# Substitutions in a minibinder against a DUF2200 domain-containing protein

The target is a DUF2200 domain-containing protein from Rhodobacterales.

Target sequence: MAGTKSTRETFAKMSFAKVYPMYLQKVEKKGRTLDELHAVITWLTGYDDDQIQGLINEDATFETVFDHADLNPNASLITGVICGYRVEDIDDPLIQQVRYLDKLVDELAKGRAMGKILR

Starting binder: DESDEADEELAVDFFEEFLEALQKSEDGDWRKAAKKIFKEFMKKFGGDPEIRENMKDLFEDIIDFFFDD

The predicted pose of the binder on its target:
């Protein structure tokens, strides 16, 4: 049973700062840039570059990141499979929001045009 | 319950250690390292079948997401 509900507390306490270098490594391996990763994060969350760095510096959890975010109203246009699940079908809002970010990072890594990624 | 919250914090610690190990692995043994960390986690937390299955799926998803090449 792949319960997204039971992983919510793990995401709630997981450090954004520890995952961020993994995102960067993933996209840079495919020729994308730090600026493009930040554009994706900014589009989804509303944070500018200084705020992103601040979240990293304070070791903010994903719960804190999304609790304080100005979530893009078009985030719900993000659909499709990530990590074995359709992102639009995820019931827990925090898990879904983290998976929105994962989906956008995957699209960067797969070479999708920024104008298509940023709905 | 406070016991459940402490278990979640330990799970987060193992998961973050897992990500650091994967990031630092440059040879073909990163899957073995990942399985070792997952096995240690399951030894500590695998008494609850629902936690066991959810964390197994999460670990496998993270491997696939970050190391799909």

Every structure and outcome here is a computed prediction, with no lab measurement behind it.

## Variant 1: F15->L and F65->L

With F15->L in the binder's first helix and F65->L in its third, predicted affinity is higher. The starting binder cannot be placed reliably on the target, whereas this variant can. L15 rests against target M14, while L65 meets target I82, C83 and D102 and hydrogen-bonds through its backbone to target K26. Leucine may fit where a rigid ring is too bulky, although neither substitution can be credited alone. This becomes the parent sequence.

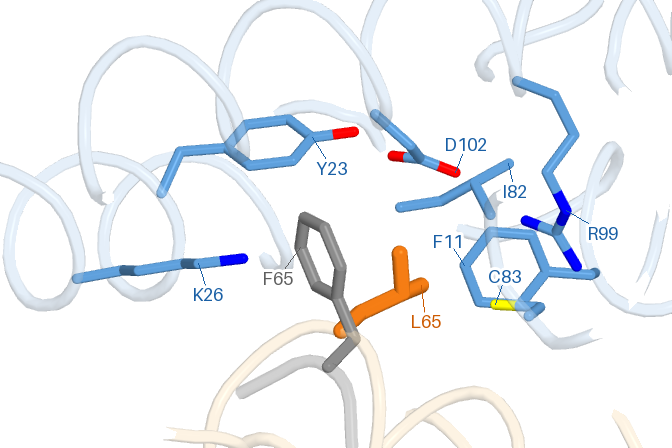
F65->L near target K26, I82, C83 and D102, with the old side chain gray, the new one orange and target residues blue. Each close-up shows one of several predicted models, with close polar atoms joined by dashes; only those that persist from model to model count as bonds in the text.

## Variant 2: L58->M and L65->D

L58->M and L65->D, both in the third helix, are predicted to weaken binding greatly. In the parent sequence, L58 lies against target T7 and T10, and L65 against target I82, C83 and D102. The variant has no dependable binding arrangement. Aspartate is a plausible culprit, since it removes nonpolar surface and would bring a negative charge close to target D102, but methionine could contribute too. Both leucines stay.

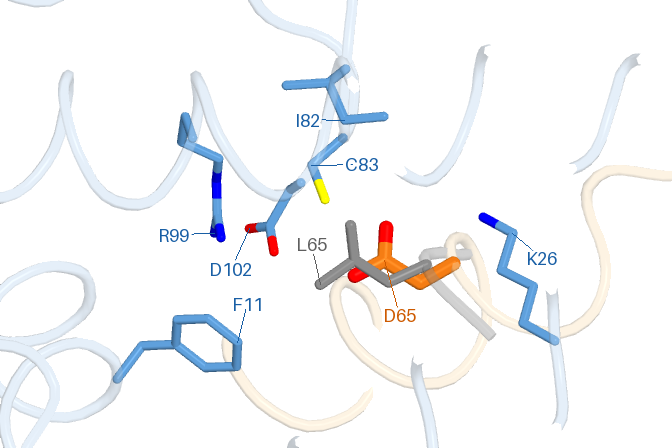
L65->D overlaid on the parent's pose, near target I82, C83 and D102.

## Variant 3: E8->Y

E8->Y, in the first helix, gives much higher predicted affinity. The glutamate hydrogen-bonds to target T10 but sits near the like charge of target E9. Tyrosine instead lies against target S6, E9 and K13. Relieving repulsion while adding a broad ring probably outweighs losing that hydrogen bond and the contact between binder L19 and target M22. Y8 joins the parent sequence.

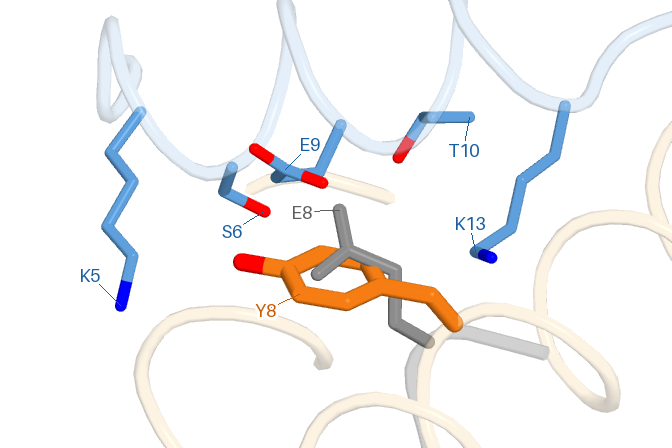
E8->Y beside target S6, E9, T10 and K13.

## Variant 4: Y8->V and D64->R

Predicted affinity is much lower with Y8->V and D64->R. Valine still touches target E9 and K13 but misses S6. In the third helix, R64 reaches target C83, where D64 has no lasting contact. Elsewhere, binder N54 loses its hydrogen bond to target S6, and binder D68 its salt bridge to target K30. Loosening around S6 may explain part of the drop, though the two substitutions are not separated here. Neither is kept.

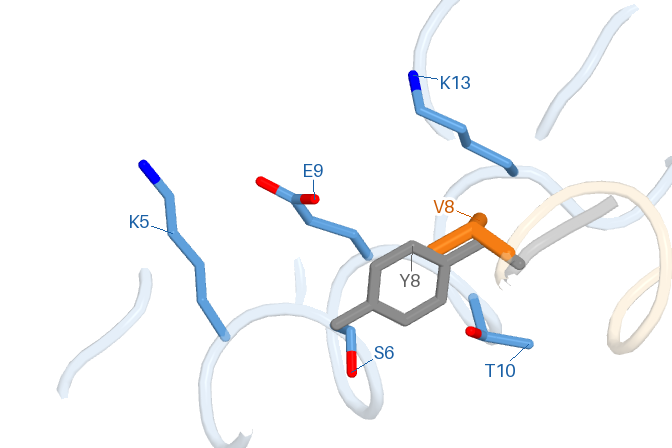
Y8->V beside target S6, E9 and K13.

## Variant 5: E5->R and D57->E

Together, E5->R and D57->E are predicted to weaken binding sharply. E5, in the first helix, forms a salt bridge with target K13, so arginine turns an attraction into a likely repulsion. E57, in the third helix, only grazes target M1, A2 and Y85, while D57 has no regular partner. Binder N54 also trades its hydrogen bond to target S6 for one to the backbone of target T7. The charge reversal is the simplest suspect, and the parent sequence stands.

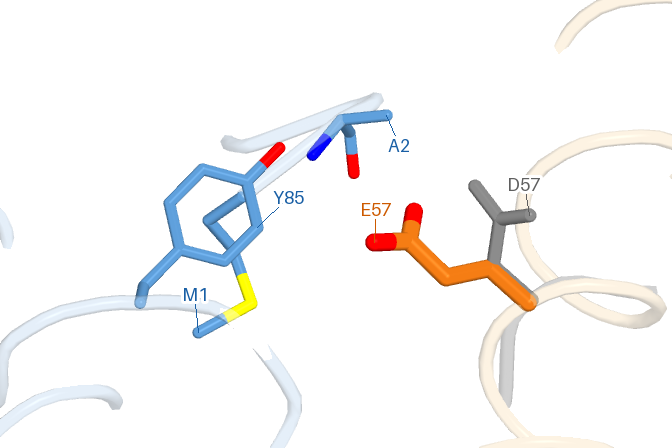
D57->E near target M1, A2 and Y85.

## Variant 6: N54->S and L65->V

The third-helix pair N54->S and L65->V gives far lower predicted affinity. In the parent sequence, N54 hydrogen-bonds to target S6 and T7, and L65 nestles against target I82 and C83. With both shortened, the binder's placement becomes uncertain. Serine remains polar and valine nonpolar, which suggests that reach or shape matters at one or both positions. The variant is dropped.

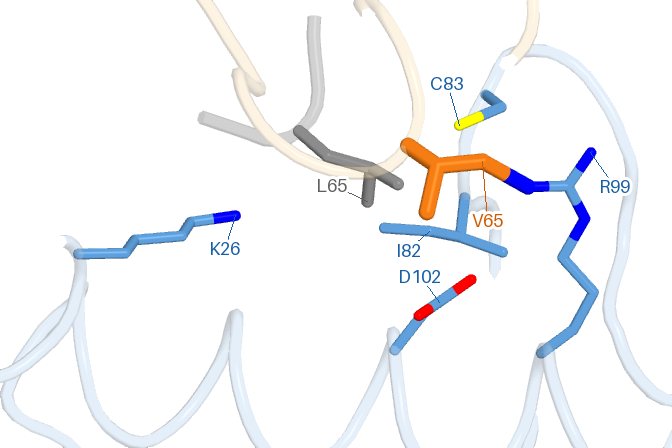
L65->V with target K26, I82, C83 and D102.

## Variant 7: E5->Q and L19->M

Predicted affinity falls steeply with E5->Q and L19->M in the first helix. Neutral glutamine gives up the salt bridge to target K13. L19 touches target M14 and K18, whereas M19 touches target M14, V19 and M22. The binder also shifts, separating its Y8 from target K13 and breaking the hydrogen bond from its N54 to target S6. Either the missing charge or the longer side chain could drive that movement, and neither is carried forward.

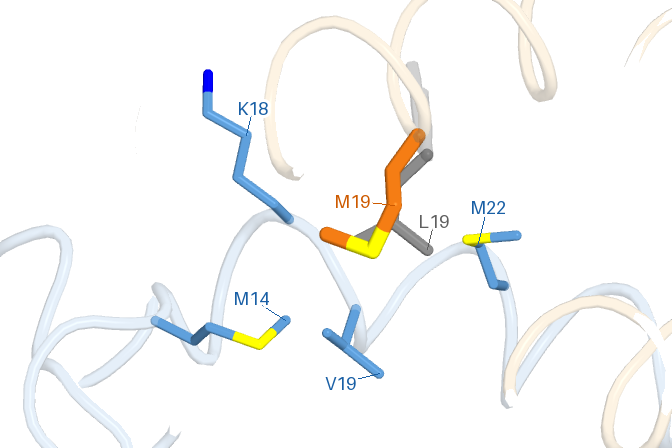
L19->M among target M14, K18, V19 and M22.

## Variant 8: E2->D

E2->D leaves predicted affinity essentially unchanged. At this end of the first helix, neither residue makes a lasting contact with the target, so shortening the side chain while keeping its charge presumably matters little. The parent sequence retains E2.

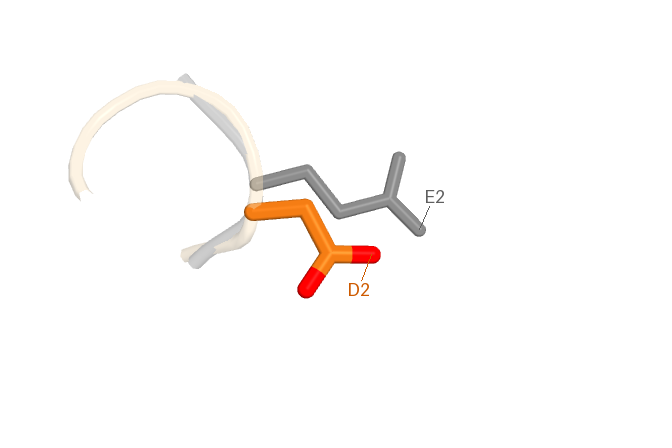
E2->D, with no target residue close enough to draw.

## Variant 9: L15->K and D57->P

Combining L15->K with D57->P is predicted to weaken binding severely. The complex can no longer be modelled with confidence. Lysine puts a charge where L15 meets the nonpolar target M14. D57 has no stable target contact to lose, but proline lacks the backbone amide hydrogen and could distort the third helix. Either effect might suffice, and both substitutions are discarded.

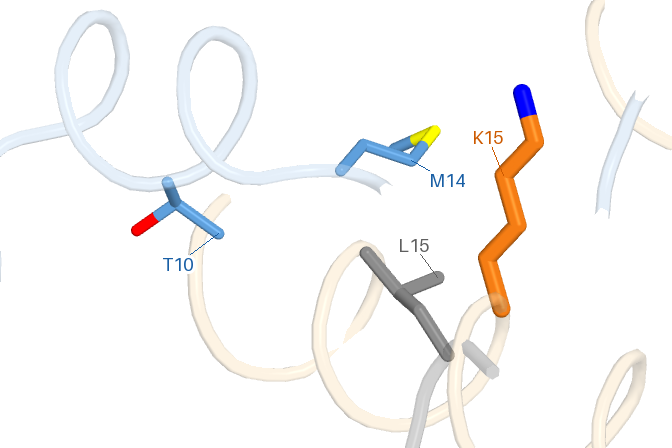
L15->K near target T10 and M14.

## Variant 10: D57->F

On its own, D57->F gives much lower predicted affinity. Neither side chain holds a steady contact with the target, so direct contacts do not explain this. The effect may be indirect: binder N54 loses its hydrogen bond to target S6, and binder D68 its salt bridge to target K30. New hydrogen bonds from binder E50 to target S6 and from N54 to the target T7 backbone apparently do not compensate. D57 stays.

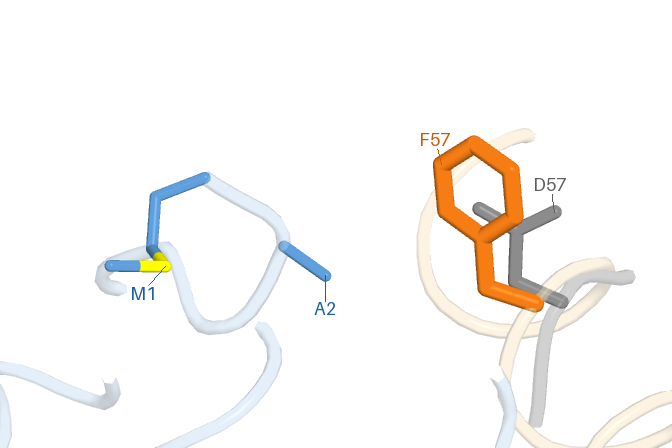
D57->F with target M1 and A2.

## Variant 11: E26->K

Predicted affinity is about the same after E26->K, in a binder loop. Glutamate brushes target Q25 and K29, and lysine only Q25. This position is probably too peripheral for its charge to count, and the parent sequence is unchanged.

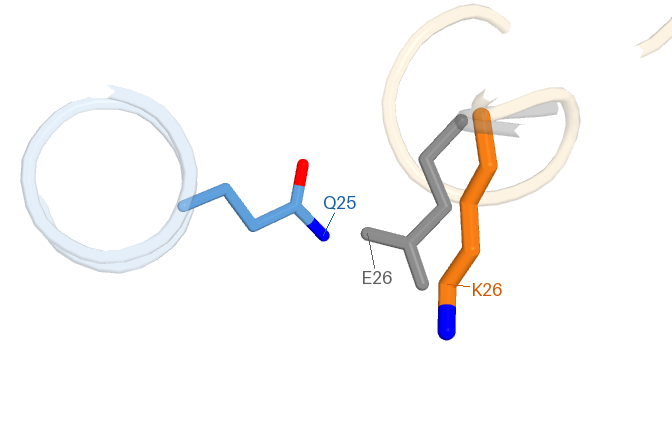
E26->K near target Q25.

## Variant 12: G46->K and D64->R

G46->K with D64->R is predicted to strengthen binding. Binder position 46, in a loop, has no consistent target partner before or after. Unlike D64, R64 lies against target C83 and hydrogen-bonds to its backbone, although binder L65 loses touch with C83 and binder D68 loses its salt bridge to target K30.

Arginine's long reach offers a plausible explanation. However, R64 also appears in variant 4, without that hydrogen bond and with much lower predicted affinity, so context seems to matter and K46 may contribute. Both substitutions enter the parent sequence.

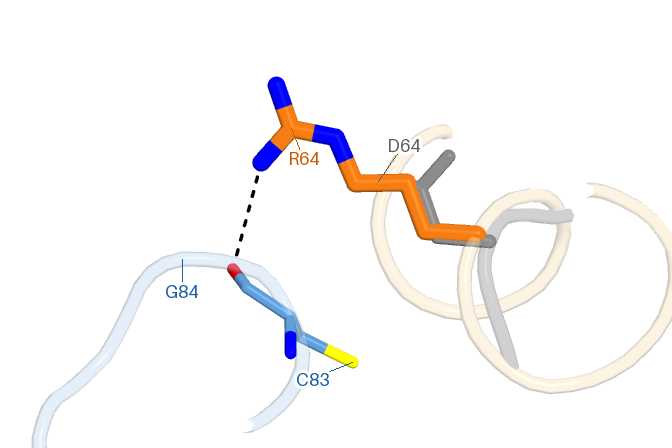
D64->R beside target C83 and G84.

## Variant 13: E2->D and Y8->V

With E2->D and Y8->V, predicted affinity is lower. Binder position 2 still has no regular partner, and valine again misses target S6. Binder E9 gains a salt bridge to target K13, and binder N54 and L65 gain packing against target T7 and C83 respectively, but this seems insufficient. Since E2->D alone is roughly neutral, losing the tyrosine ring is the likely cause. The parent sequence stands.

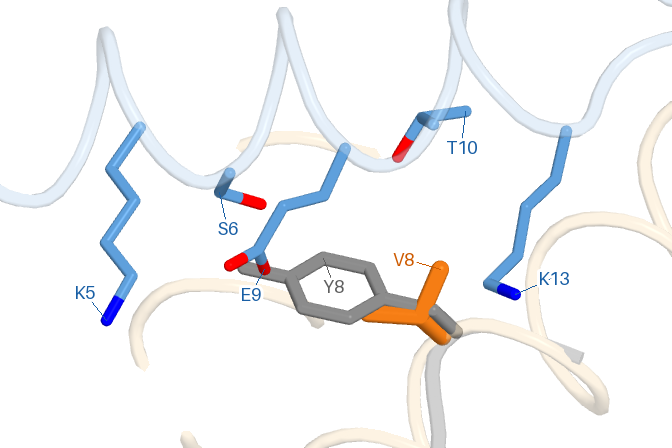
Y8->V near target S6, E9, T10 and K13.

## Variant 14: Y8->V and D57->F

Pairing Y8->V with D57->F is predicted to weaken binding. V8 keeps target E9 and K13 but loses S6, and F57, like D57, finds no stable partner. Both substitutions appear in earlier variants with lower predicted affinity, so their shares here are unclear. Neither is adopted.

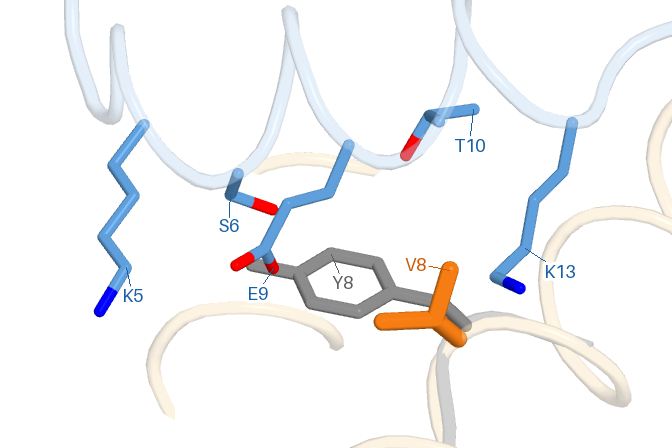
Y8->V with target K5, S6, E9 and K13.

## Variant 15: W30->Q and N54->F

Predicted affinity is far lower with W30->Q and N54->F. No reliable docking arrangement remains. A phenylalanine side chain cannot replace the hydrogen bonds from N54 to target S6 and T7, and it may crowd that spot. W30, in the second helix, has no lasting target contact but could support the binder's own fold. The variant is set aside.

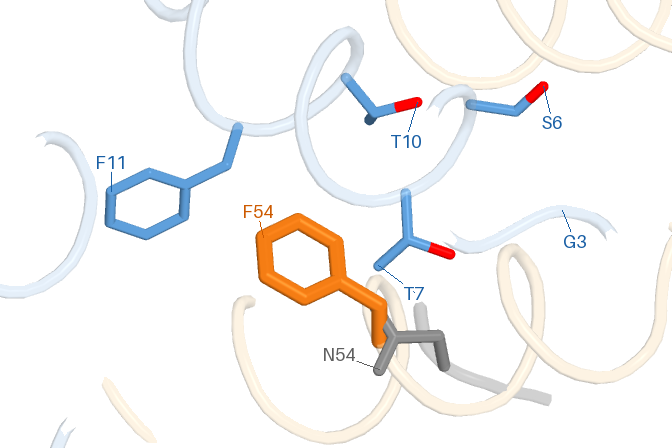
N54->F near target S6, T7, T10 and F11.

## Variant 16: E5->D and L58->I

E5->D and L58->I lower predicted affinity. Aspartate keeps the negative charge but only skims target K13, probably because it is too short for glutamate's salt bridge. I58 touches target T10, as L58 does. Binder V12 loses contact with target M14, while binder L65 regains target C83. The missing salt bridge is a reasonable explanation, though isoleucine's branching may also disturb the helix. Neither substitution is kept.

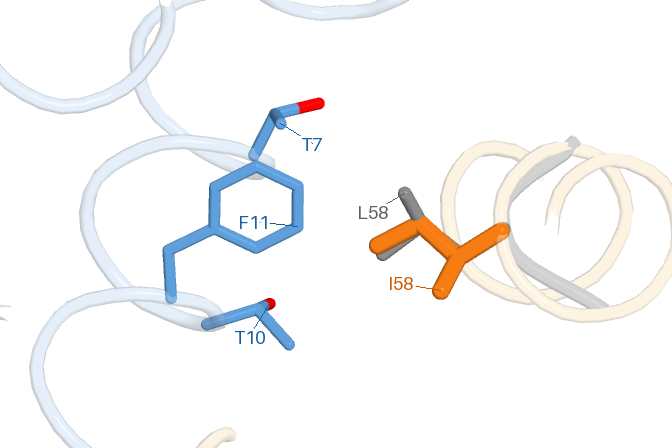
L58->I beside target T7, T10 and F11.

## The result: E8->Y, F15->L, G46->K, D64->R and F65->L

Variant 12 is the best overall, with a confidently modelled interface and much higher predicted affinity than the starting binder.

Final binder: DESDEADYELAVDFLEEFLEALQKSEDGDWRKAAKKIFKEFMKKFKGDPEIRENMKDLFEDIIRLFFDD

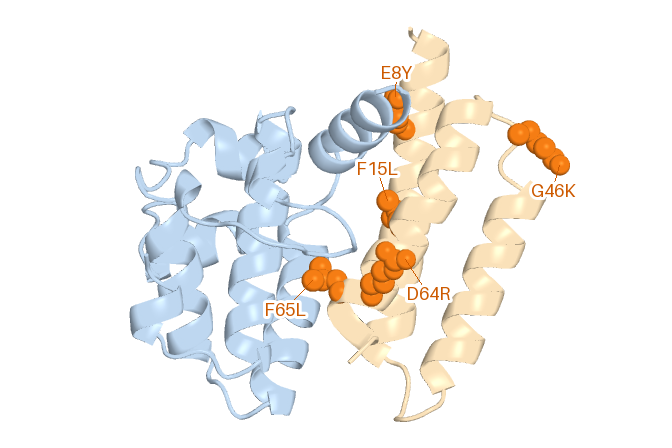
The final complex, with the target pale blue, the binder pale orange and side chains that differ from the start as orange spheres.

## What this target wants from a binder

The predictions favor an interface carried by the binder's first and third helices. On the first, they favor glutamate at 5, long enough to pair with target K13, and a large uncharged side chain at 8 against target S6, E9 and K13. Tyrosine there is the only gain traced to a single substitution. Nonpolar V12 meets target T10, K13 and M14, E16 hydrogen-bonds to the target S15 backbone, and Q23 rests on target P21 and M22, though these three are never varied. Leucine at binder 15 is favored, but only tested alongside other changes.

On the third helix, the predictions favor asparagine at 54 for hydrogen bonds to target S6 and T7, and losing the S6 bond repeatedly accompanies a large predicted drop. They also favor leucine at 58 against target T10, arginine at 64 by target C83 (introduced with binder K46), and leucine at 65 against target I82 and D102. Among unvaried binder residues, D61 hydrogen-bonds to target Y85 and forms a salt bridge with target R99, while aromatic F66 and F67 cover target M22.

The predictions argue against an acid or valine at binder position 8, and against replacing D57 despite its lack of steady contacts. Less certainly, because the evidence comes from paired substitutions, they disfavor reversing, neutralizing or shortening binder E5, charging L15 or L65, shortening L65, and replacing N54 or L58.